User: How does a binder grip a site where a helix's nonpolar side chains lie among charged residues and polar loops? The target is peptidase S41 from Streptomyces, possibly a single domain of it, and the binder is a nanobody.

Target sequence: MQGSTHTYDTYVRQGQSAVAAADRKGTCGWVVDLRGNRGGNMYPMFAVVAAILGDGHVGAFVGADGKRTVWTVKDRNLKVGTNPSPLPAARPLSRTHPTVAVLTDSQTASAGEAVTVAFRGRPATRSFGMRTSGVPTGNRRHRLSDGAALVLTEMMEADRTGRTYDGPIPPDEEFLVEPKDIGTNRDRALAAATLWLGKQPGCQ

Starting nanobody: QLQLVESGGGLVQAGGSLRLSCTASGSIWIMGWFRQGPGKEREFVAYILWSSGYTYYADSVKGRFTISRDNAKNTLYLQMNSLKSEDTAVYYCAATSLTRDIRIVWGKGTRVTVSS

Predicted structure:
Amino acid sequence: MQGSTHTYDTYVRQGQSAVAAADRKGTCGWVVDLRGNRGGNMYPMFAVVAAILGDGHVGAFVGADGKRTVWTVKDRNLKVGTNPSPLPAARPLSRTHPTVAVLTDSQTASAGEAVTVAFRGRPATRSFGMRTSGVPTGNRRHRLSDGAALVLTEMMEADRTGRTYDGPIPPDEEFLVEPKDIGTNRDRALAAATLWLGKQPGCQ
Amino acid sequence: QLQLVESGGGLVQAGGSLRLSCTASGSIWIMGWFRQGPGKEREFVAYILWSSGYTYYADSVKGRFTISRDNAKNTLYLQMNSLKSEDTAVYYCAATSLTRDIRIVWGKGTRVTVSS
Repeated sequence: MQGSTHTYDTYVRQGQSAVAAADRKGTCGWVVDLRGNRGGNMYPMFAVVAAILGDGHVGAFVGADGKRTVWTVKDRNLKVGTNPSPLPAARPLSRTHPTVAVLTDSQTASAGEAVTVAFRGRPATRSFGMRTSGVPTGNRRHRLSDGAALVLTEMMEADRTGRTYDGPIPPDEEFLVEPKDIGTNRDRALAAATLWLGKQPGCQ
Repeated sequence: QLQLVESGGGLVQAGGSLRLSCTASGSIWIMGWFRQGPGKEREFVAYILWSSGYTYYADSVKGRFTISRDNAKNTLYLQMNSLKSEDTAVYYCAATSLTRDIRIVWGKGTRVTVSS
């Protein structure tokens, strides 16, 4: 249940508890559903999914000068550049480096796109659904009152392979899913993800 | 528990047609077909959502293969037309129910050989 005035501690505790509850004996794969996730703060969102995502270099912000601010997960905790998360780390999963299906749609934006990027290029990972929002990762202003141009630097996001993203991020397999069908037996993207996960090694 | 029985495989000349069947015992959310050619990994062919009838196909078979179901018989079909030598594979039926412990059940497979 959404609470617009909840602290990030509440969000993290609820999310990490849900992951721990879903982590049963025999869980061989995960669905990370980012549909409808319009973003927010990157640190709480990564605190929830870090155990699934796994340790390592998971992405970067890329500035106009080409400078990269690397996103690193270590012991299930996100660090952006040198700035570690103050939030508690999730418990380890029963199976490390699990197979992951990621679901996205046109509402997936901002920090939700950052999580999308963090899963891109990850081994044993595939995405399903619709293109993300493509919300710009950097702000720019082009207000010209006297004929002069002011061009502000935009920051892009890069995945662990170095690929940059500057617009809507397409899934590996596209499925139109109406909001009313999400999570139901009519959910085309969830169905595709389920079949894909069931085919993967260790899930057969 | 969900169980699957496949049939319909065989030898067919290129350009020909073949129809595969898969009968399920139990409640179905998704059914689909996968295939594994010689020396290749198992690959997706098509699926159907049981309740709505929504179908989805791999690009390699669009326009040539048709997936369908008969709700009364709890049976999945794959009509394969305009067969090519690259369609030669063992075809596997796959199914699952929408339950708390989602597991994919696989058939034993049925061999399709397309001769040139």

Reply: It has to cover nonpolar surface while leaving polar groups with partners or access to water. Here the helix spans roughly target Arg188 to Lys199, preceded by a loop carrying Thr184, Asn185 and Arg186. All structures and binding outcomes discussed here are computed, and none is measured. Numbering runs sequentially along each chain and follows no antibody scheme. Each mutant is compared with the template, meaning the best design so far.

User: What does Thr99 to Val do, in the binder's CDR3 loop?

Reply: Thr99 has no lasting contact with the target. With valine, predicted affinity is higher, and this mutant becomes the template. Val99 rests against target Thr184 and Asn185. Binder Leu98 loses its contact with that asparagine, while binder Ile102 gains target Thr194 and Leu197. Replacing a hydroxyl with a methyl probably favors packing here and helps CDR3 settle against the helix.

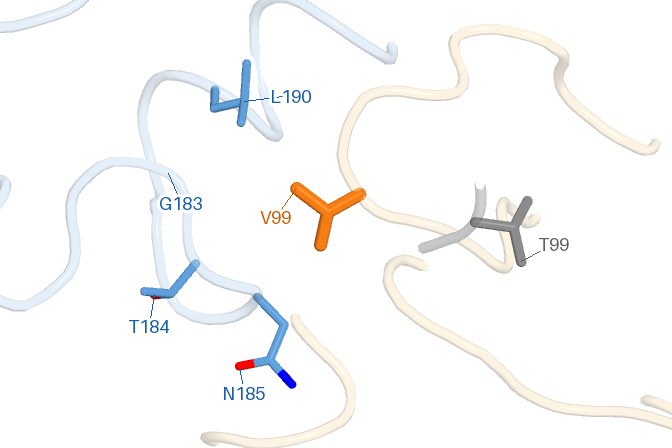
Binder Thr99 to Val near target Thr184 and Asn185, with the old side chain gray, the new one orange and target residues blue. These views use one predicted model apiece and draw its polar contacts as dashes; the discussion ignores those that don't recur across predictions.

User: And Val99 to Gly?

Reply: This removes the side chain lying against target Thr184 and Asn185. The predicted loss is large, so valine stays. Gly99 keeps no regular contact, and binder Ile102 leaves target Thr194 and Leu197. A new salt bridge from binder Asp101 to target Arg24 evidently does not compensate. Glycine may both remove packing and loosen the loop.

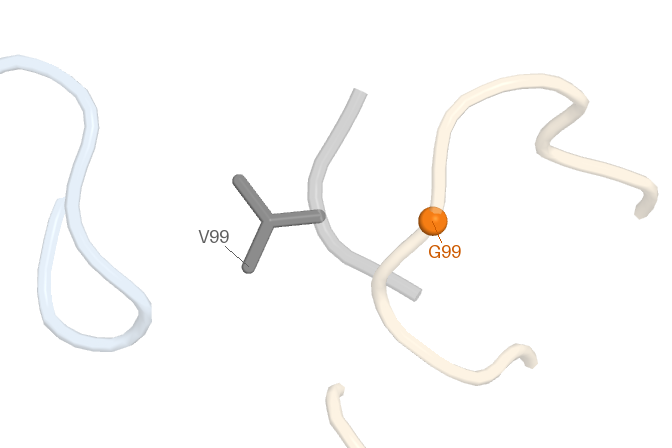
Binder Val99 to Gly, with no target residue near enough to be drawn.

User: What about Trp29 to Gln, in CDR1?

Reply: Binder Trp29 hydrogen-bonds to the backbone of target Asn185 and lies against that residue, Leu190, Ala191 and Thr194. Predicted affinity is far lower with glutamine, and the mutant has no reliable modelled placement. Glutamine can donate a hydrogen bond, but probably cannot replace a broad ring spanning loop and helix.

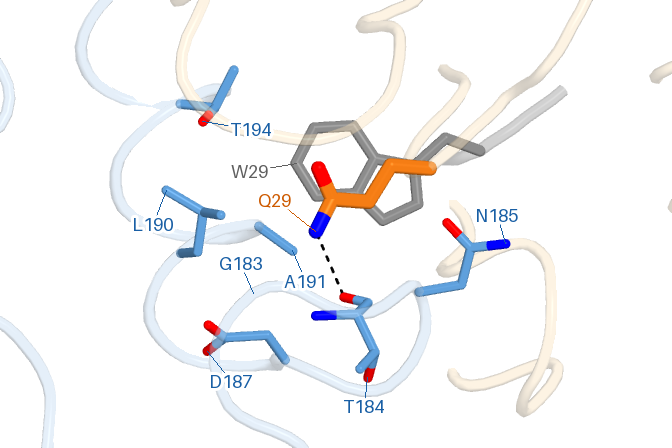
Binder Trp29 to Gln beside target Asn185, Leu190, Ala191 and Thr194.

User: How does Trp29 to Leu fare?

Reply: The same ring, bridging target Asn185 and the helix, gives way to a branched hydrocarbon. A large predicted loss follows, and the bound arrangement is uncertain. Nonpolar character alone seems insufficient, since leucine lacks both the flat surface and the ring NH. Trp29 stays.

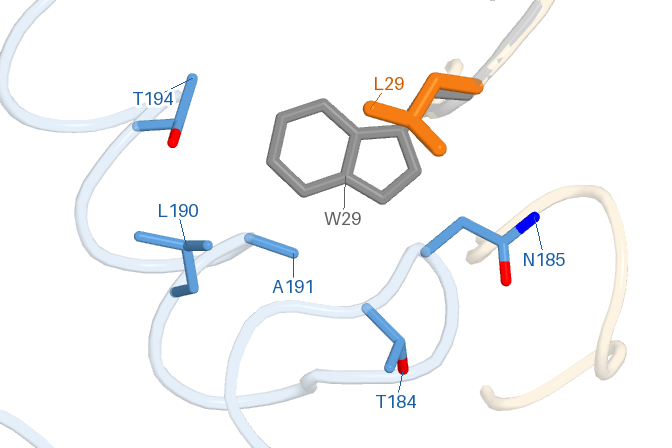
Binder Trp29 to Leu, overlaid on the template's pose near target Asn185, Leu190 and Thr194.

User: Next door, what happens with Ile30 to Lys?

Reply: Binder Ile30 touches Ala191, Thr194 and Leu195 on the target helix. Lysine makes predicted affinity much lower, and no dependable complex emerges. A likely reason is the cost of burying a charge on a mostly nonpolar patch.

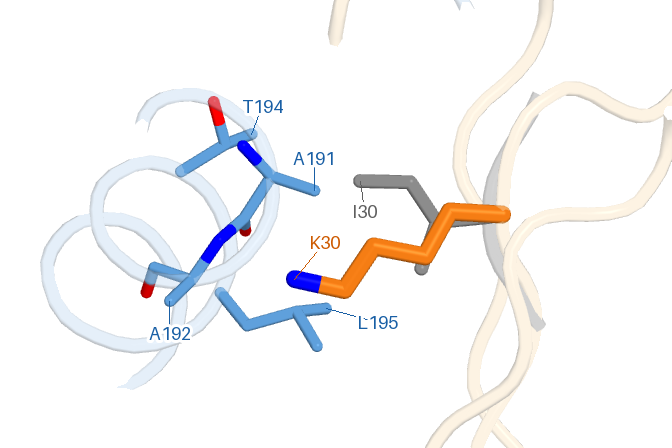
Binder Ile30 to Lys, overlaid on the template's pose by target Ala191, Thr194 and Leu195.

User: And Ile102 to Pro, back in CDR3?

Reply: In this template, binder Ile102 meets target Cys28, Thr194 and Leu197. Predicted affinity is lower, so isoleucine is kept. Proline retains only Thr194, and binder Val99 loses target Thr184. Proline's shorter reach and constrained backbone may disturb the loop beyond the edited position.

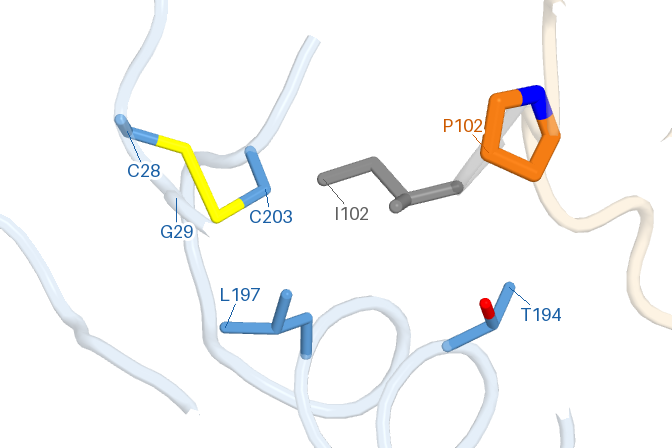
Binder Ile102 to Pro near target Cys28, Thr194 and Leu197.

User: What does Tyr47 to Ile do?

Reply: Binder Tyr47, at the edge of CDR2, contacts target Phe175, Ala191, Ala192 and Leu195 and hydrogen-bonds to the backbone of Arg188. The edit brings a large predicted loss, leaving the nanobody without a trustworthy position. Isoleucine is probably too short to cover this patch, and its side chain cannot form the hydrogen bond.

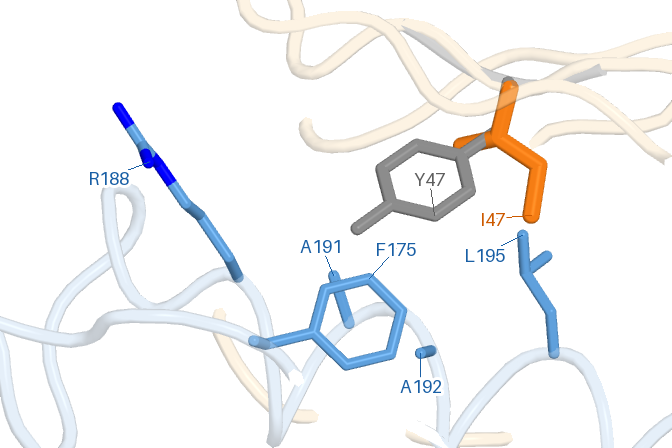
Binder Tyr47 to Ile, overlaid on the template's pose by target Phe175, Arg188 and Leu195.

User: Suppose the edit is Trp29 to Glu?

Reply: An acid replaces the binder ring that touches target Asn185, Leu190, Ala191 and Thr194. Predicted affinity is far lower, with no well-defined binding mode. Like glutamine and leucine, glutamate lacks the broad aromatic face, which may be the shared problem. Its charge could add a burial penalty.

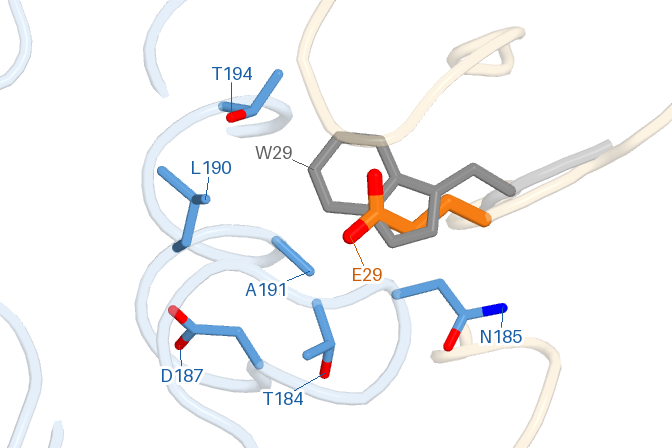
Binder Trp29 to Glu near target Asn185, Asp187, Leu190 and Thr194.

User: How about Tyr47 to Met?

Reply: A flexible chain replaces the binder tyrosine that reaches target Phe175, the helix face and the Arg188 backbone. The predicted loss is again large, and the complex is too uncertain to read contacts from. Methionine is longer than isoleucine, but apparently no substitute for a rigid ring tipped with a hydroxyl. The template keeps Tyr47.

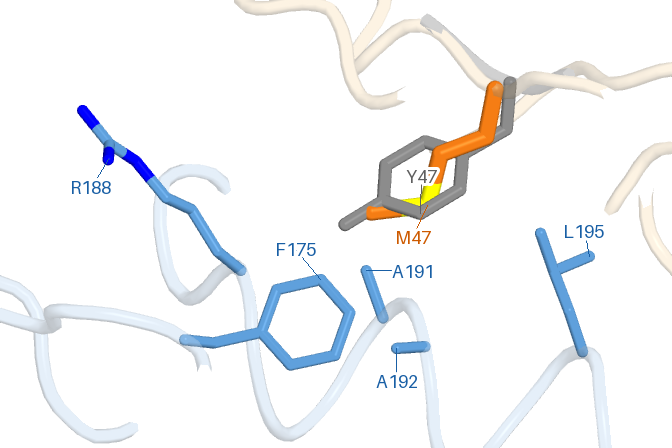
Binder Tyr47 to Met among target Phe175, Arg188, Ala192 and Leu195.

User: What about Ile104 to Leu?

Reply: Binder Ile104, late in CDR3, sits against target Leu195 and Gly198. This edit gives a predicted gain, and Leu104 joins Val99 in the template. Leucine touches the same residues, while binder Ile102 picks up target Gly29. Moving the side chain's branch outward may improve the fit, though the contacts do not settle the cause.

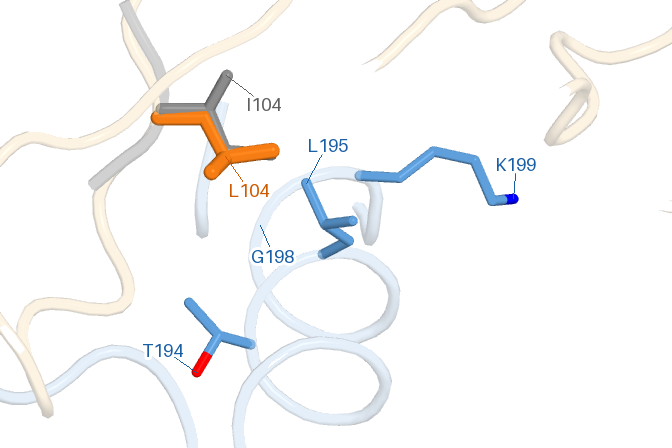
Binder Ile104 to Leu beside target Leu195 and Gly198.

User: And Ser52 to Asp, in CDR2?

Reply: Binder Ser52 lies against target Arg186. Predicted affinity is about the same, so the template keeps serine. Aspartate still touches Arg186, and binder Ser51 now meets target Asn185 and hydrogen-bonds to its backbone. No salt bridge appears despite the opposite charges, and it is unclear why the added contacts bring no benefit.

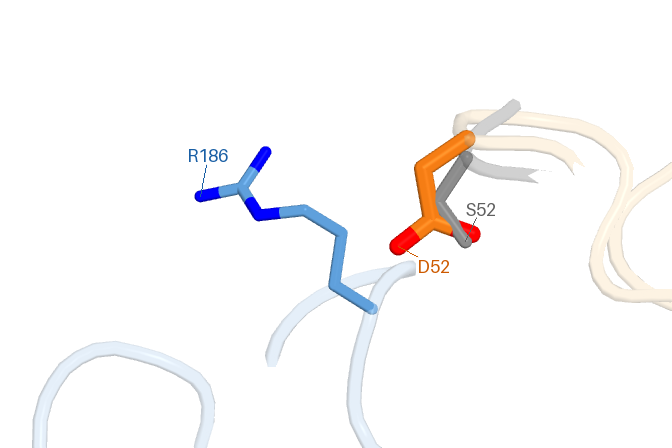
Binder Ser52 to Asp next to target Arg186.

User: What does Leu49 to Asp do in that loop?

Reply: Binder Leu49 rests on target Arg186 and Arg188. Aspartate causes a large predicted loss, and the mutant cannot be placed with confidence. An acid might seem suited to arginines, but they also offer hydrocarbon stems and flat faces. Leucine probably uses those surfaces, which a short carboxylate covers poorly.

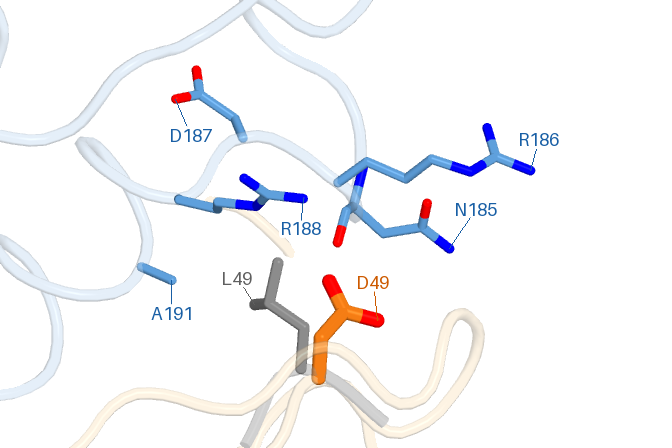
Binder Leu49 to Asp near target Arg186, Asp187 and Arg188.

User: How does Ile102 to Pro behave with Leu104 present?

Reply: Binder Ile102 now touches target Gly29, Thr194 and Leu197. Against this template, predicted affinity is far lower. Proline holds only Leu197. Elsewhere, binder Leu49 gains target Ala191, but binder Tyr56 loses its hydrogen bond to target Glu173, suggesting a wider shift. In both templates, proline seems unable to match isoleucine's reach.

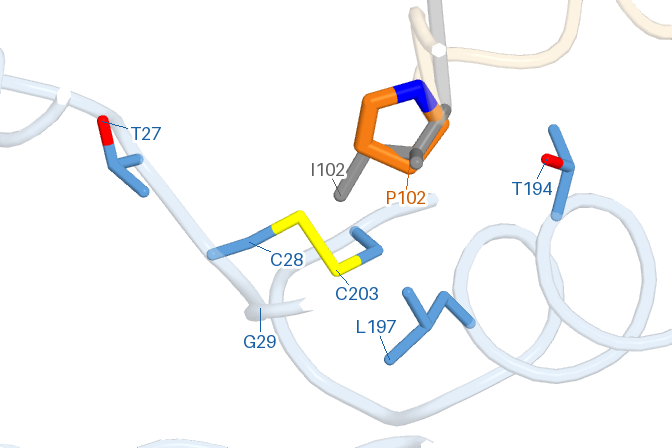
Binder Ile102 to Pro near target Gly29, Thr194 and Leu197.

User: And its neighbor, Arg103 to Lys?

Reply: Binder Arg103 has no persistent partner on the target. Predicted affinity is essentially unchanged, and arginine stays. Lysine only grazes target Cys203 and Gln204, consistent with a peripheral position where either positive side chain serves.

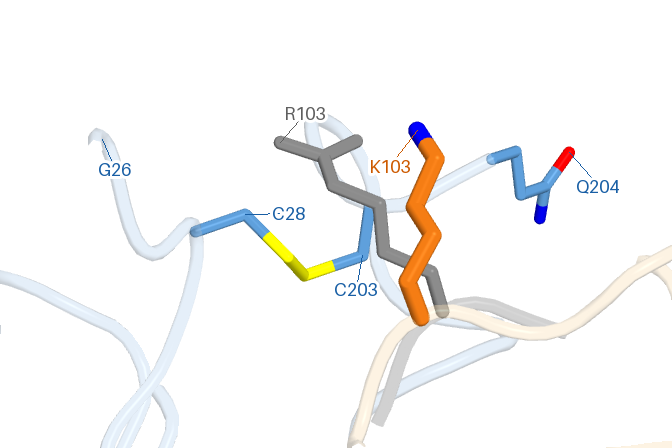
Binder Arg103 to Lys near target Cys203 and Gln204.

User: What happens with Ser52 to Phe?

Reply: A bulky ring replaces the small binder side chain beside target Arg186. There is no clear predicted gain or loss, and the edit is not carried forward. Phenylalanine reaches target Arg188 as well as Arg186. Since serine, aspartate and phenylalanine fare alike, this position probably has room to spare and contributes little.

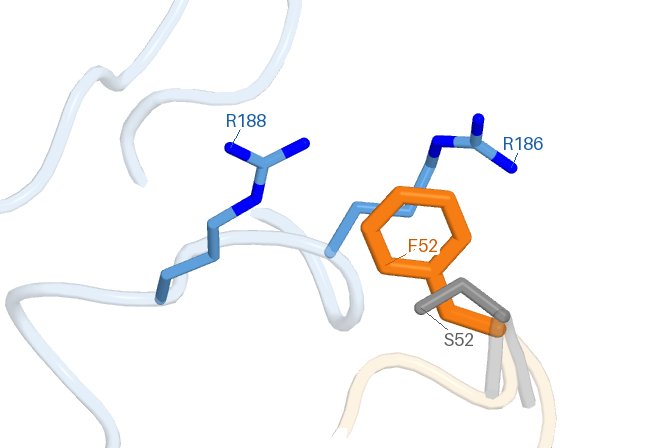
Binder Ser52 to Phe beside target Arg186 and Arg188.

User: What about Tyr47 to Leu?

Reply: Binder Tyr47 spans target Phe175 and the helix face while hydrogen-bonding to the Arg188 backbone. Predicted affinity is far lower with leucine, and no credible bound structure results, so tyrosine is kept. Isoleucine, methionine and leucine all lack both the ring and its hydroxyl, so either or both may account for the losses.

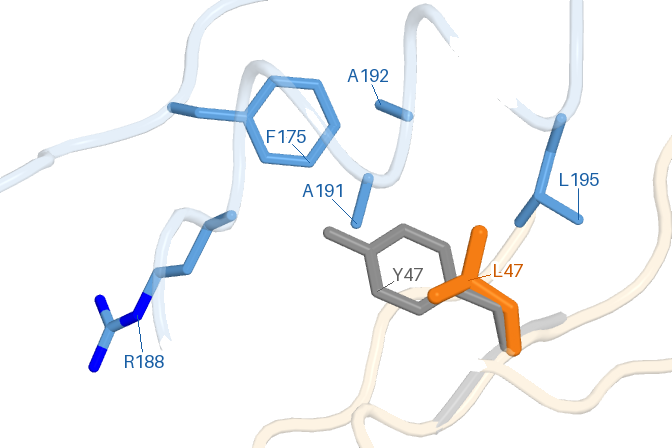
Binder Tyr47 to Leu, overlaid on the template's pose by target Phe175, Arg188 and Leu195.

User: And Val99 to Pro?

Reply: Binder Val99 contacts target Thr184 and Asn185. With proline, predicted affinity is lower, so valine remains. Pro99 keeps Asn185 but loses Thr184. Taken with threonine and glycine, this suggests that a branched, fully nonpolar side chain fits this loop best among those tried.

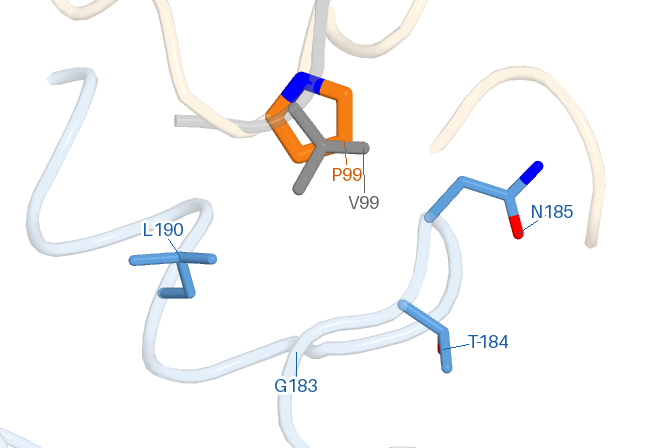
Binder Val99 to Pro near target Thr184 and Asn185.

User: Which design ranks highest overall?

Reply: The nanobody carrying Thr99 to Val and Ile104 to Leu, whose predicted affinity is far higher than that of the start. Its interface is modelled with confidence.

Final nanobody: QLQLVESGGGLVQAGGSLRLSCTASGSIWIMGWFRQGPGKEREFVAYILWSSGYTYYADSVKGRFTISRDNAKNTLYLQMNSLKSEDTAVYYCAATSLVRDIRLVWGKGTRVTVSS

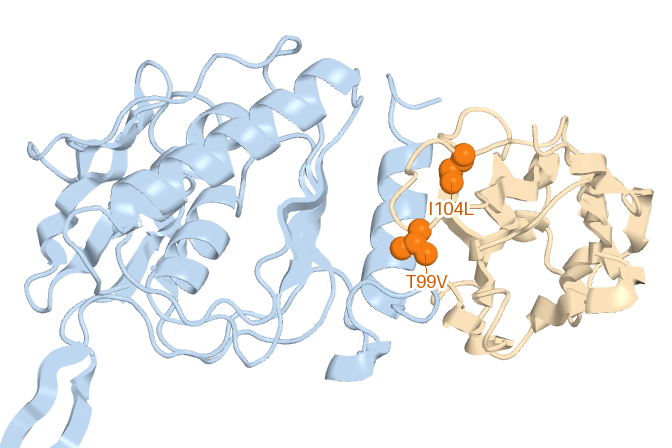
The whole final complex, with the target pale blue, the binder pale orange, and binder Val99 and Leu104 as orange spheres.

User: So what does this target want from a binder?

Reply: The predictions favor tryptophan at binder position 29 and tyrosine at 47, each laying a ring on the target helix and hydrogen-bonding to target backbone. Around them, they favor branched nonpolar binder residues: Ile30 on the helix face, Leu49 against target Arg186 and Arg188, Val99 on the loop before the helix, and Ile102 and Leu104 toward the helix's far end. Binder positions 52 and 103 tolerate the replacements tried.

The changes to avoid, by these predictions, are replacing either ring with a nonaromatic side chain, putting lysine at 30 or aspartate at 49, and introducing glycine at 99 or proline at 99 or 102. Even beside the target's arginines, nonpolar packing appears to count for more than opposite charge.